The target is a polyhydroxyalkanoic acid system protein from Myxococcia. Its site combines a stretch of strands bearing several lysines, a glycine-rich loop, and a helix that presents methionines and alanines.

Target sequence: MAKVVVQQNHSLSPDEAISKIAGFQEMMAKYGVKAKWKGHHADLKGLGVSGSIDVSDSEVVVTLKLGMMAKAAGVDADRLKKSIEKRLGPALSDG

The binder is an antibody Fv, which starts as: VH: EVQLVQSGAEVKKPGESLKISCKGSGYTATYYLDGWVRQMPGKGLEWMGIIELEKLTTRYSPSFQGQVTISADKSITTAYLQWSSLKASDTAMYYCARYEIVDMKFFDHWGQGTLVTVSS VL: DIVMTQTPLSSPVTLGQPASISCRSSQSLEEPFGADFLYWLQQRPGQPPRLLIYEASKRASGVPDRFSGSGAGTDFTLKISRVEAEDVGVYYCMQDDEDPLTFGGGTKVEIK

Predicted complex (target, then binder):
Amino acid sequence: MAKVVVQQNHSLSPDEAISKIAGFQEMMAKYGVKAKWKGHHADLKGLGVSGSIDVSDSEVVVTLKLGMMAKAAGVDADRLKKSIEKRLGPALSDG
Amino acid sequence: EVQLVQSGAEVKKPGESLKISCKGSGYTATYYLDGWVRQMPGKGLEWMGIIELEKLTTRYSPSFQGQVTISADKSITTAYLQWSSLKASDTAMYYCARYEIVDMKFFDHWGQGTLVTVSS
Amino acid sequence: DIVMTQTPLSSPVTLGQPASISCRSSQSLEEPFGADFLYWLQQRPGQPPRLLIYEASKRASGVPDRFSGSGAGTDFTLKISRVEAEDVGVYYCMQDDEDPLTFGGGTKVEIK
């Protein structure tokens, strides 16, 4: 089963880091993947994908799992990973 | 309202070909998959494979790879299941089911089934 | 392939009494998300299957609240708190965690 893990270091507070990735969450929501936050952890669900965002004082980790149906619909794990990296890196680089 | 209507029951002899259909009506989601499930008499459900109706890409269960062909005509929202040479062991009920990839609710619409009987 | 084993094969129950159906997977549906790919279907006599539970525990549209699902890892359970006549049928678990998609063998619920 395809699994995507993207880790990005930051030097912000967790609350500041969450604020900086708001554009990433908005982009995901446009494609049907919604985040449900509890503190510095979010559950991600939609588009046949399940996952999480975990924010600490030093890093943001995005983890996604694609079910077989998501892959059949054309969701590509490598493209998704690359897209997430492109969004998180710049968003968090001003630590 | 989404409905899936399958073609009618078939009585065939071993060695004959067959193509059955599953026509969808109602509004189509952005990502739409049509899956096929076999139910042999008195038995449970078996996933056969699935087709994505925009790009027409297929995935087969290993047990059915090379045994059947799944295809579709997106212009009439119809998916097909086809055998080139039927066997008596193909006698079963065949269901189509629709999957909307927008969330996690797989197979929330099912066709009525097509009974295929293969006998001498 | 992930083998889904259901017990019991048959569950005769008195109207109004609870029923409990178990589904065990041959390998853990991988945490933390594997349970999100576990489903339950209901097949009433003479009818096609219908979606009952998705994400292990969420009821599909129109499903009464007497149905509840739970579980993680290898062990999943469907409960009917008070069985009604319309609940007669065969119940299947299904996983989409790993290719190929697989069903449990089914559990027949019937009124005794």
């Amino acid at each position: 089963m395809a699994k995507v893990v993207v880790q990005q270091n930051h030097s912000l507070s967790p609350d500041e880091a969450i604020s900086k990735i708001a554009g990433f969450q908005e982009m995901m929501a446009k494609y049907g993947v919604k985040a449900k936050w509890k503190g510095h952890h979010a559950d991600l669900k939609g588009l046949g994908v399940s996952g999480s965002i975990d924010v600490s004082d030093s890093e943001v980790v995005v983890t996604l799992k694609l079910g077989m149906m998501a892959k059949a619909a054309g969701v590509d794990a490598d493209r998704l990973k690359k897209s997430i990296e492109k969004r998180l890196g710049p968003a968090l680089s001003d630590g | 309202e989404v409905q899936l209507v399958q073609s009618g029951a078939e009585v065939k002899k071993p060695g004959e070909s067959l193509k059955i259909s599953c026509k969808g009506s109602g509004y189509t989601a952005t990502y739409y998959l049509d899956g096929w499930v076999r139910q042999m008499p008195g038995k449970g459900l078996e996933w056969m494979g699935i087709i994505e109706l925009e790009k027409l890409t297929t995935r087969y269960s290993p047990s059915f790879q090379g045994q059947v062909t799944i295809s579709a005509d997106k212009s009439i929202t119809t998916a097909y299941l086809q055998w080139s040479s039927l066997k008596a062991s193909d006698t079963a009920m065949y269901y189509c089911a629709r999957y909307e990839i927008v969330d996690m609710k797989f197979f929330d619409h099912w066709g009525q089934g097509t009974l295929v009987t293969v006998s001498s | 392939d992930i083998v889904m084993t259901q017990t019991p094969l048959s569950s005769p129950v008195t109207l109004g009494q609870p029923a409990s159906i178990s589904c065990r997977s041959s390998q853990s549906l991988e945490e933390p998300f594997g349970a999100d790919f576990l489903y339950w279907l209901q097949q009433r006599p003479g009818q096609p299957p219908r979606l009952l539970i998705y994400e292990a525990s969420k009821r599909a549209s129109g499903v009464p609240d007497r149905f509840s699902g739970s579980g993680a890892g290898t062990d999943f359970t469907l409960k009917i708190s008070r069985v009604e006549a319309e609940d007669v049928g065969v119940y299947y678990c299904m996983q989409d965690d790993e290719d190929p998609l697989t069903f449990g063998g089914g559990t027949k619920v019937e009124i005794k």

Residues are numbered sequentially along each chain, not by an antibody scheme. Every structure and every effect on binding comes from a model's computation, not from measurement.

## Heavy-chain L33V

Heavy-chain L33, in CDR-H1, rests against M69 and A72 of the target helix. Shortening it to valine is predicted to impair binding. The model cannot place the variant reliably, so its contacts are unknown, but valine may lack the reach to meet the helix.

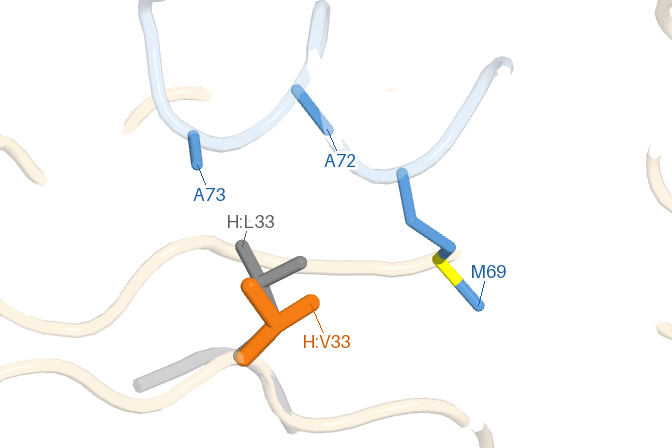
Heavy-chain L33V, overlaid on the earlier pose, with the old side chain gray, the new one orange and target M69, A72 and A73 blue. In every panel, a dashed line is a polar contact in that particular model; a bond that most other predictions lack is treated as absent in the text.

## Light-chain E55A

In CDR-L2, light-chain E55 forms a salt bridge with target K45. The alanine variant ranks worse than the starting design. No dependable pose emerges, though alanine cannot pair with a lysine, and losing that attraction is a plausible cost.

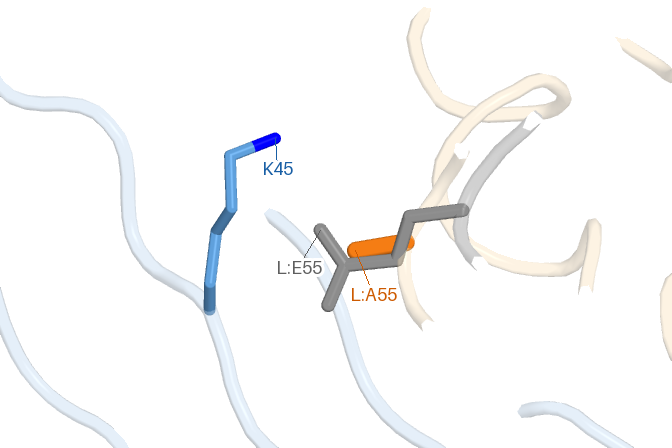
Light-chain E55A beside target K45.

## Heavy-chain F106M

Methionine replaces heavy-chain F106, a CDR-H3 residue in contact with target M69. The substitution is predicted to be damaging. The arrangement of the complex becomes uncertain; a flexible chain may fill this space less well than a rigid ring.

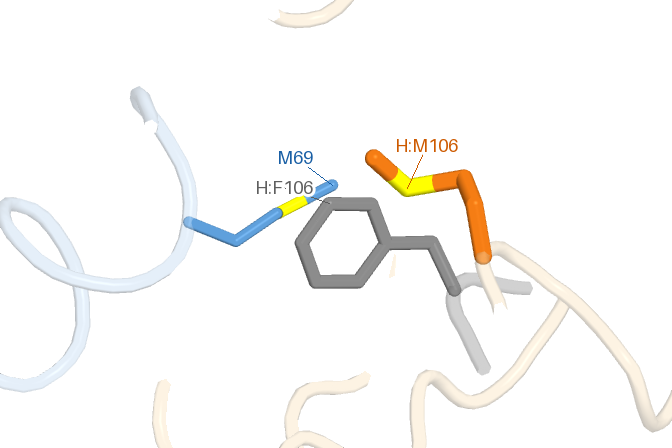
Heavy-chain F106M with target M69.

## Heavy-chain I101T

Heavy-chain I101, also in CDR-H3, lies against L47 in the target loop. With threonine here, the design is far less likely to bind, by the model. It has no trustworthy pose to inspect, but the shorter side chain may cover L47 poorly while bringing a hydroxyl close to it.

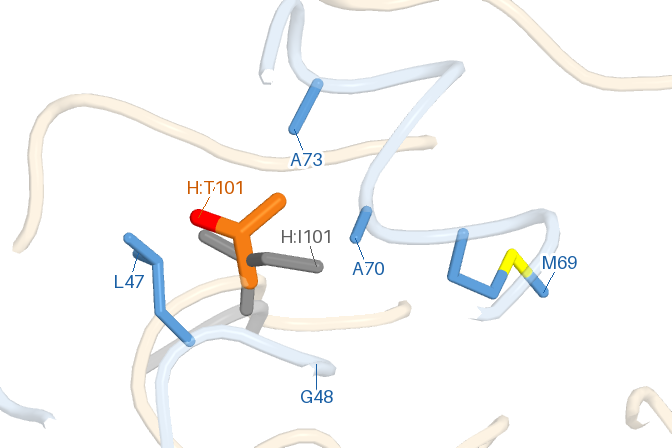
Heavy-chain I101T, overlaid on the earlier pose, near target L47, G48 and M69.

## Light-chain E30H

Light-chain E30, in CDR-L1, only grazes target K3 and K65. Histidine in its place ranks worse, and the starting sequence remains the best design so far. The new residue keeps a marginal contact with K65 alone, a change too small to explain the result.

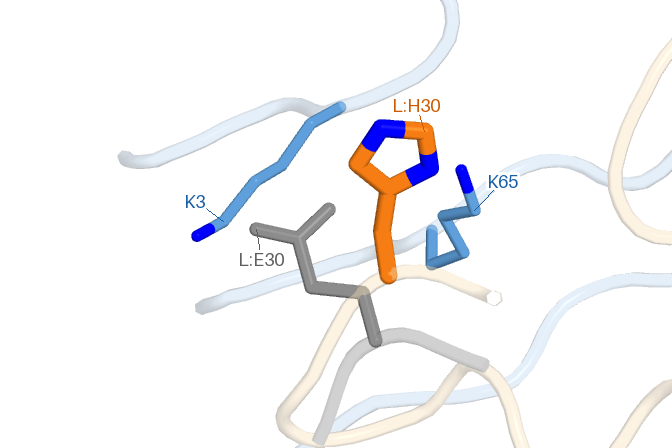
Light-chain E30H near target K3 and K65.

## Heavy-chain M104F

Heavy-chain M104, in CDR-H3, touches G48 of the target loop. Phenylalanine is predicted to improve binding greatly, and this variant becomes the best design so far.

The ring lies on target K34, A35, K36 and K45, a patch on the strands. Lysine has a long hydrocarbon stem beneath its charge, and several together probably make a good bed for an aromatic ring. Contacts also appear elsewhere: heavy-chain T57 hydrogen-bonds to the backbone of target A72, heavy-chain F106 meets target L47, and the backbone of light-chain E30 hydrogen-bonds to target K65. Part of the gain may therefore come from a better seating of the whole Fv.

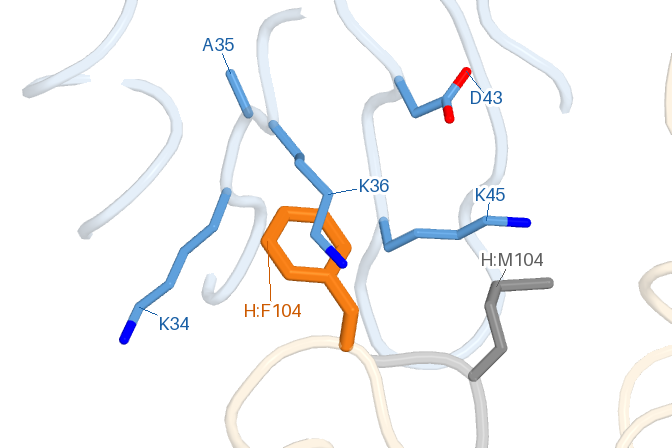
Heavy-chain M104F, with the old binder overlaid on the new pose, among target K34, A35, K36 and K45.

## Light-chain E30S

With M104F carried forward, serine replaces light-chain E30, whose backbone now bonds to target K65. The substitution is predicted to be tolerated, ranking about the same, and is not kept. Serine preserves the backbone bond and adds another hydrogen bond to K65, which suggests that a negative charge is not essential here.

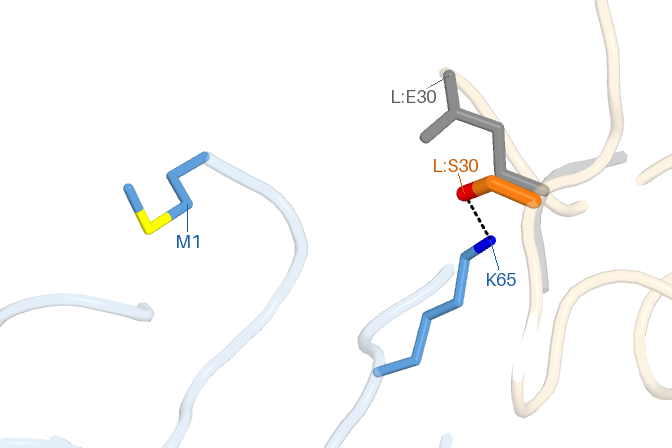
Light-chain E30S with target M1 and K65.

## Light-chain P32Y

Light-chain P32, in CDR-L1, makes only glancing contact with target K3, T63 and K65. Tyrosine at this position is predicted to impair binding. It does settle against T63, but that contact may not repay the loss of proline's restraint on the loop.

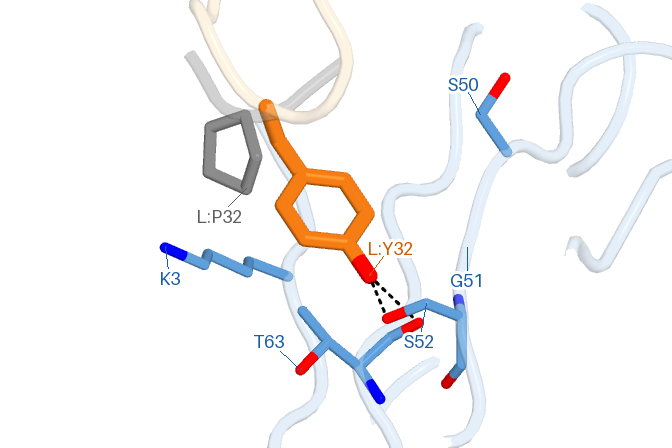
Light-chain P32Y near target K3, S52 and T63.

## Light-chain P32G

The same proline, at the fringe of target K3, T63 and K65, now becomes glycine. This variant ranks far worse than the best design so far. Glycine holds no steady contact, and heavy-chain T57 loses its hydrogen bond to target A72. A more flexible loop may unsettle even distant parts of the interface.

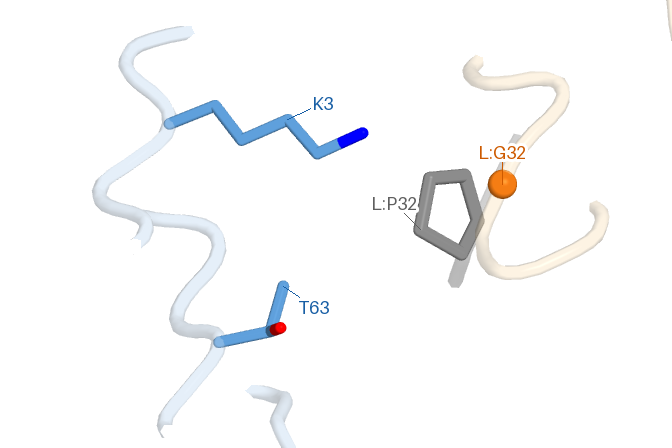
Light-chain P32G with target K3 and T63.

## Heavy-chain T57W

Tryptophan replaces heavy-chain T57, the CDR-H2 residue bonded to the backbone of target A72. Predicted binding is essentially unchanged, so threonine stays. The large ring leans on target A73 and G74, apparently trading a hydrogen bond for packing of similar worth.

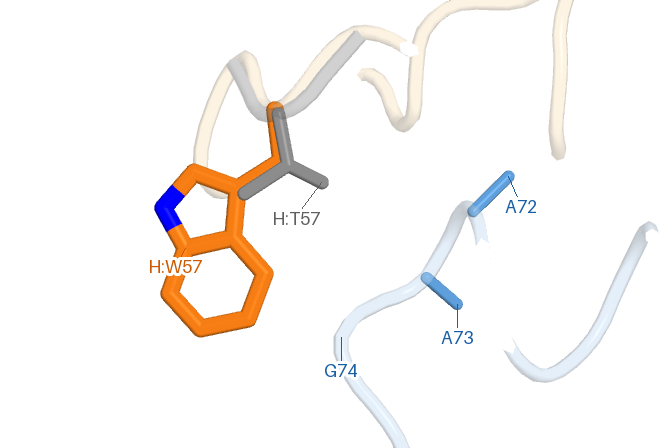
Heavy-chain T57W beside target A72, A73 and G74.

## Light-chain F37W

Light-chain F37, in CDR-L1, nestles against target G48, S50, K65 and G67. Enlarging it to tryptophan is predicted to be severely damaging. Tryptophan keeps these neighbours and adds V49, but heavy-chain F106 loses target L47 and M69, and light-chain D96 loses its backbone hydrogen bond with target M68. The extra bulk probably props the surfaces apart.

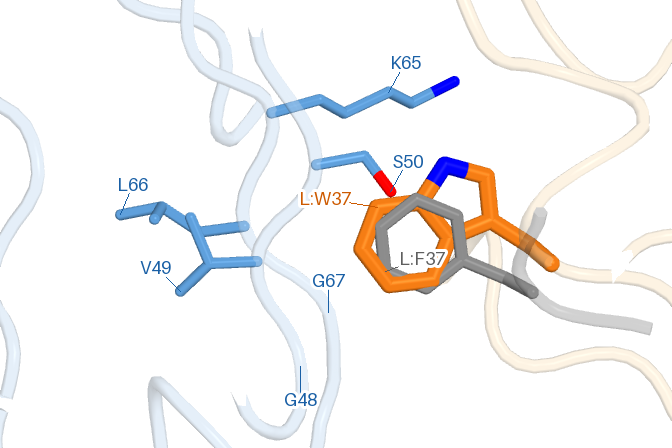
Light-chain F37W among target G48, V49, S50, K65 and G67.

## Light-chain P32I

Isoleucine takes the place of light-chain P32, which skims target K3, T63 and K65. By the model, this variant is much less likely to bind. Isoleucine finds no stable contact, and hydrogen bonds disappear between light-chain E30 and target K65, and between light-chain D96 and target M68 and M69. With aromatic, minimal and branched replacements all disfavored, proline's likely role is to shape the loop.

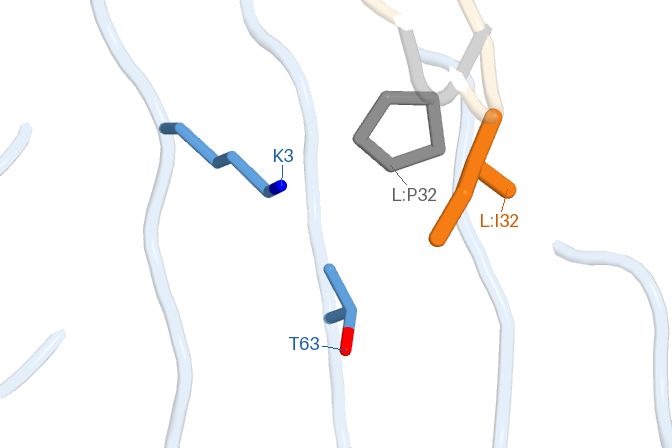
Light-chain P32I with target K3 and T63.

## Light-chain E98Y

In CDR-L3, light-chain E98 lies against target M1. Tyrosine is predicted to be advantageous and joins M104F in the best design so far. The new ring merely brushes target M68, so direct contacts do not account for the gain.

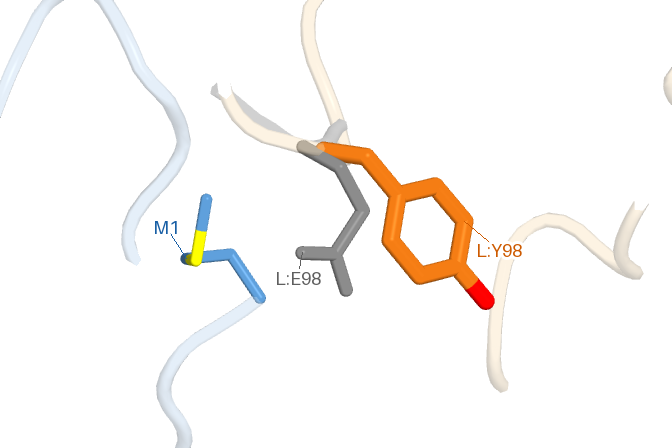
Light-chain E98Y near target M1.

## Light-chain F33I

Light-chain F33, in CDR-L1, spreads across target S50, G51, T63 and K65. The isoleucine variant ranks far worse. The model settles on no reliable complex; a branched side chain probably cannot cover this strand surface as a flat ring does.

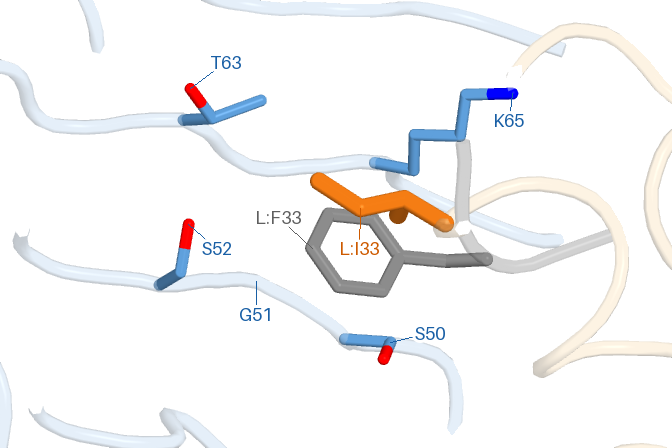
Light-chain F33I with target S50, G51, S52, T63 and K65.

## Light-chain F33N

Asparagine puts a small polar group where light-chain F33 covers target S50, G51, T63 and K65. It is predicted to impair binding sharply. The pose is again unresolved. Since neither an aliphatic nor a polar replacement serves, the broad aromatic face seems to be what counts.

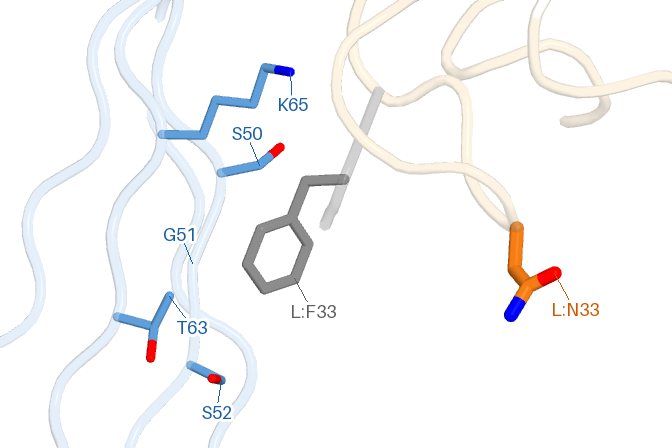
Light-chain F33N, overlaid on the earlier pose, with target S50, G51, S52, T63 and K65.

## Light-chain E31Y

Light-chain E31, in CDR-L1, sits just within reach of target K65. Changing it to tyrosine makes the design less likely to bind, by the model. Tyrosine only grazes target K3 and K65, so it may give up a loose attraction to these lysines without gaining useful packing.

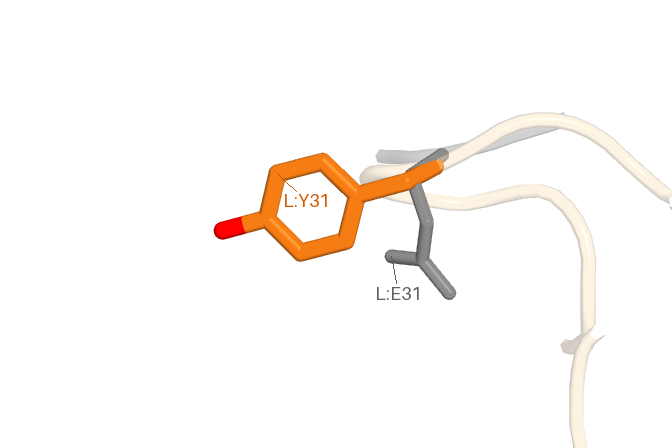
Light-chain E31Y, with no target residue close enough to be drawn.

## Light-chain D97L

Light-chain D97, in CDR-L3, forms a salt bridge with target K65. The leucine variant ranks better and becomes the best design so far. Leucine packs against target M1 and K65, while light-chain Y98 now meets M1 and the backbone of light-chain P32 hydrogen-bonds to K65. The lysine thus gains another polar partner, and the added nonpolar contact plausibly outweighs the lost ion pair.

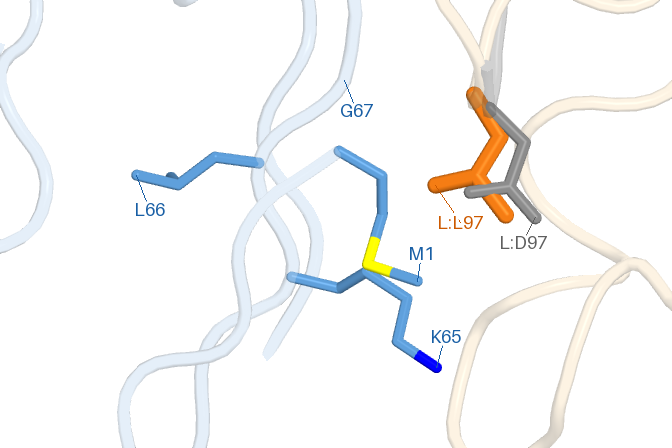
Light-chain D97L with target M1, K65, L66 and G67.

## Heavy-chain I101E

Glutamate replaces heavy-chain I101, which at this stage touches target G46 and L47. The substitution is predicted to be tolerated, with no clear gain, and isoleucine is retained. Glutamate keeps both contacts, and heavy-chain F106 gains one with target M69. Set beside threonine, this suggests that reach matters more than a wholly nonpolar side chain, although the two substitutions are made in different backgrounds.

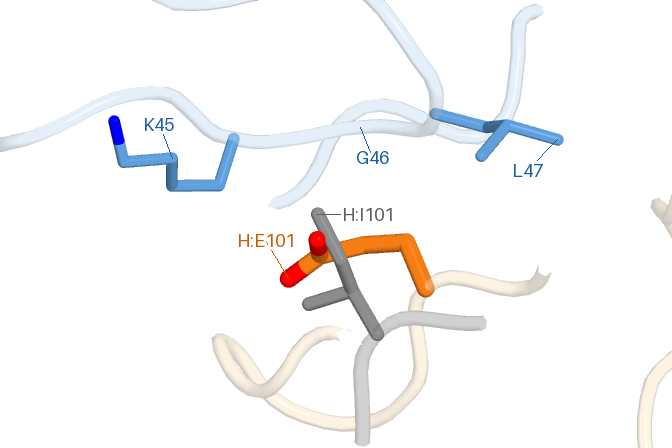
Heavy-chain I101E beside target K45, G46 and L47.

## What the target asks of a binder

The best design overall carries heavy-chain M104F and light-chain D97L/E98Y. It ranks far better than the start, and its interface is predicted with confidence.

Final sequence: VH: EVQLVQSGAEVKKPGESLKISCKGSGYTATYYLDGWVRQMPGKGLEWMGIIELEKLTTRYSPSFQGQVTISADKSITTAYLQWSSLKASDTAMYYCARYEIVDFKFFDHWGQGTLVTVSS VL: DIVMTQTPLSSPVTLGQPASISCRSSQSLEEPFGADFLYWLQQRPGQPPRLLIYEASKRASGVPDRFSGSGAGTDFTLKISRVEAEDVGVYYCMQDLYDPLTFGGGTKVEIK

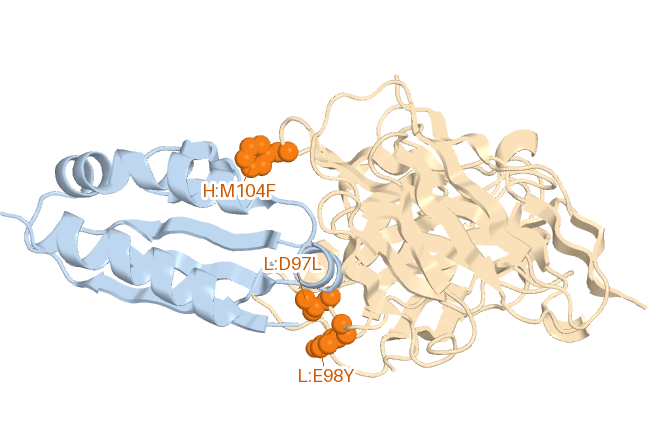
The whole final complex, with the target pale blue, the binder pale orange and the side chains that differ from the start as orange spheres.

The predictions favor aromatic rings on the target's strands: heavy-chain F104 on the patch around K34, K36 and K45, and light-chain F33 and F37 around S50 and K65. On the target's loop and helix they favor side chains with enough reach, with heavy-chain I101 and F106 at L47 and heavy-chain L33 at M69 and A72. Heavy-chain W47 and light-chain D96, D99 and L101 surround target M68, though no variant tests them.

The target's lysines call for different partners. K45 pairs with light-chain D36 and E55, and the model prefers to keep the acid at position 55. K65 appears better served by backbone hydrogen bonds from CDR-L1 and a leucine at light-chain 97, which shares target M1 with the neighbouring Y98.

The changes to avoid, by the model, are shortening heavy-chain L33 or I101, removing the ring from heavy-chain F106 or light-chain F33, enlarging light-chain F37, placing rings at light-chain 30 or 31, and replacing light-chain P32, whose value seems to lie in the shape it gives its loop.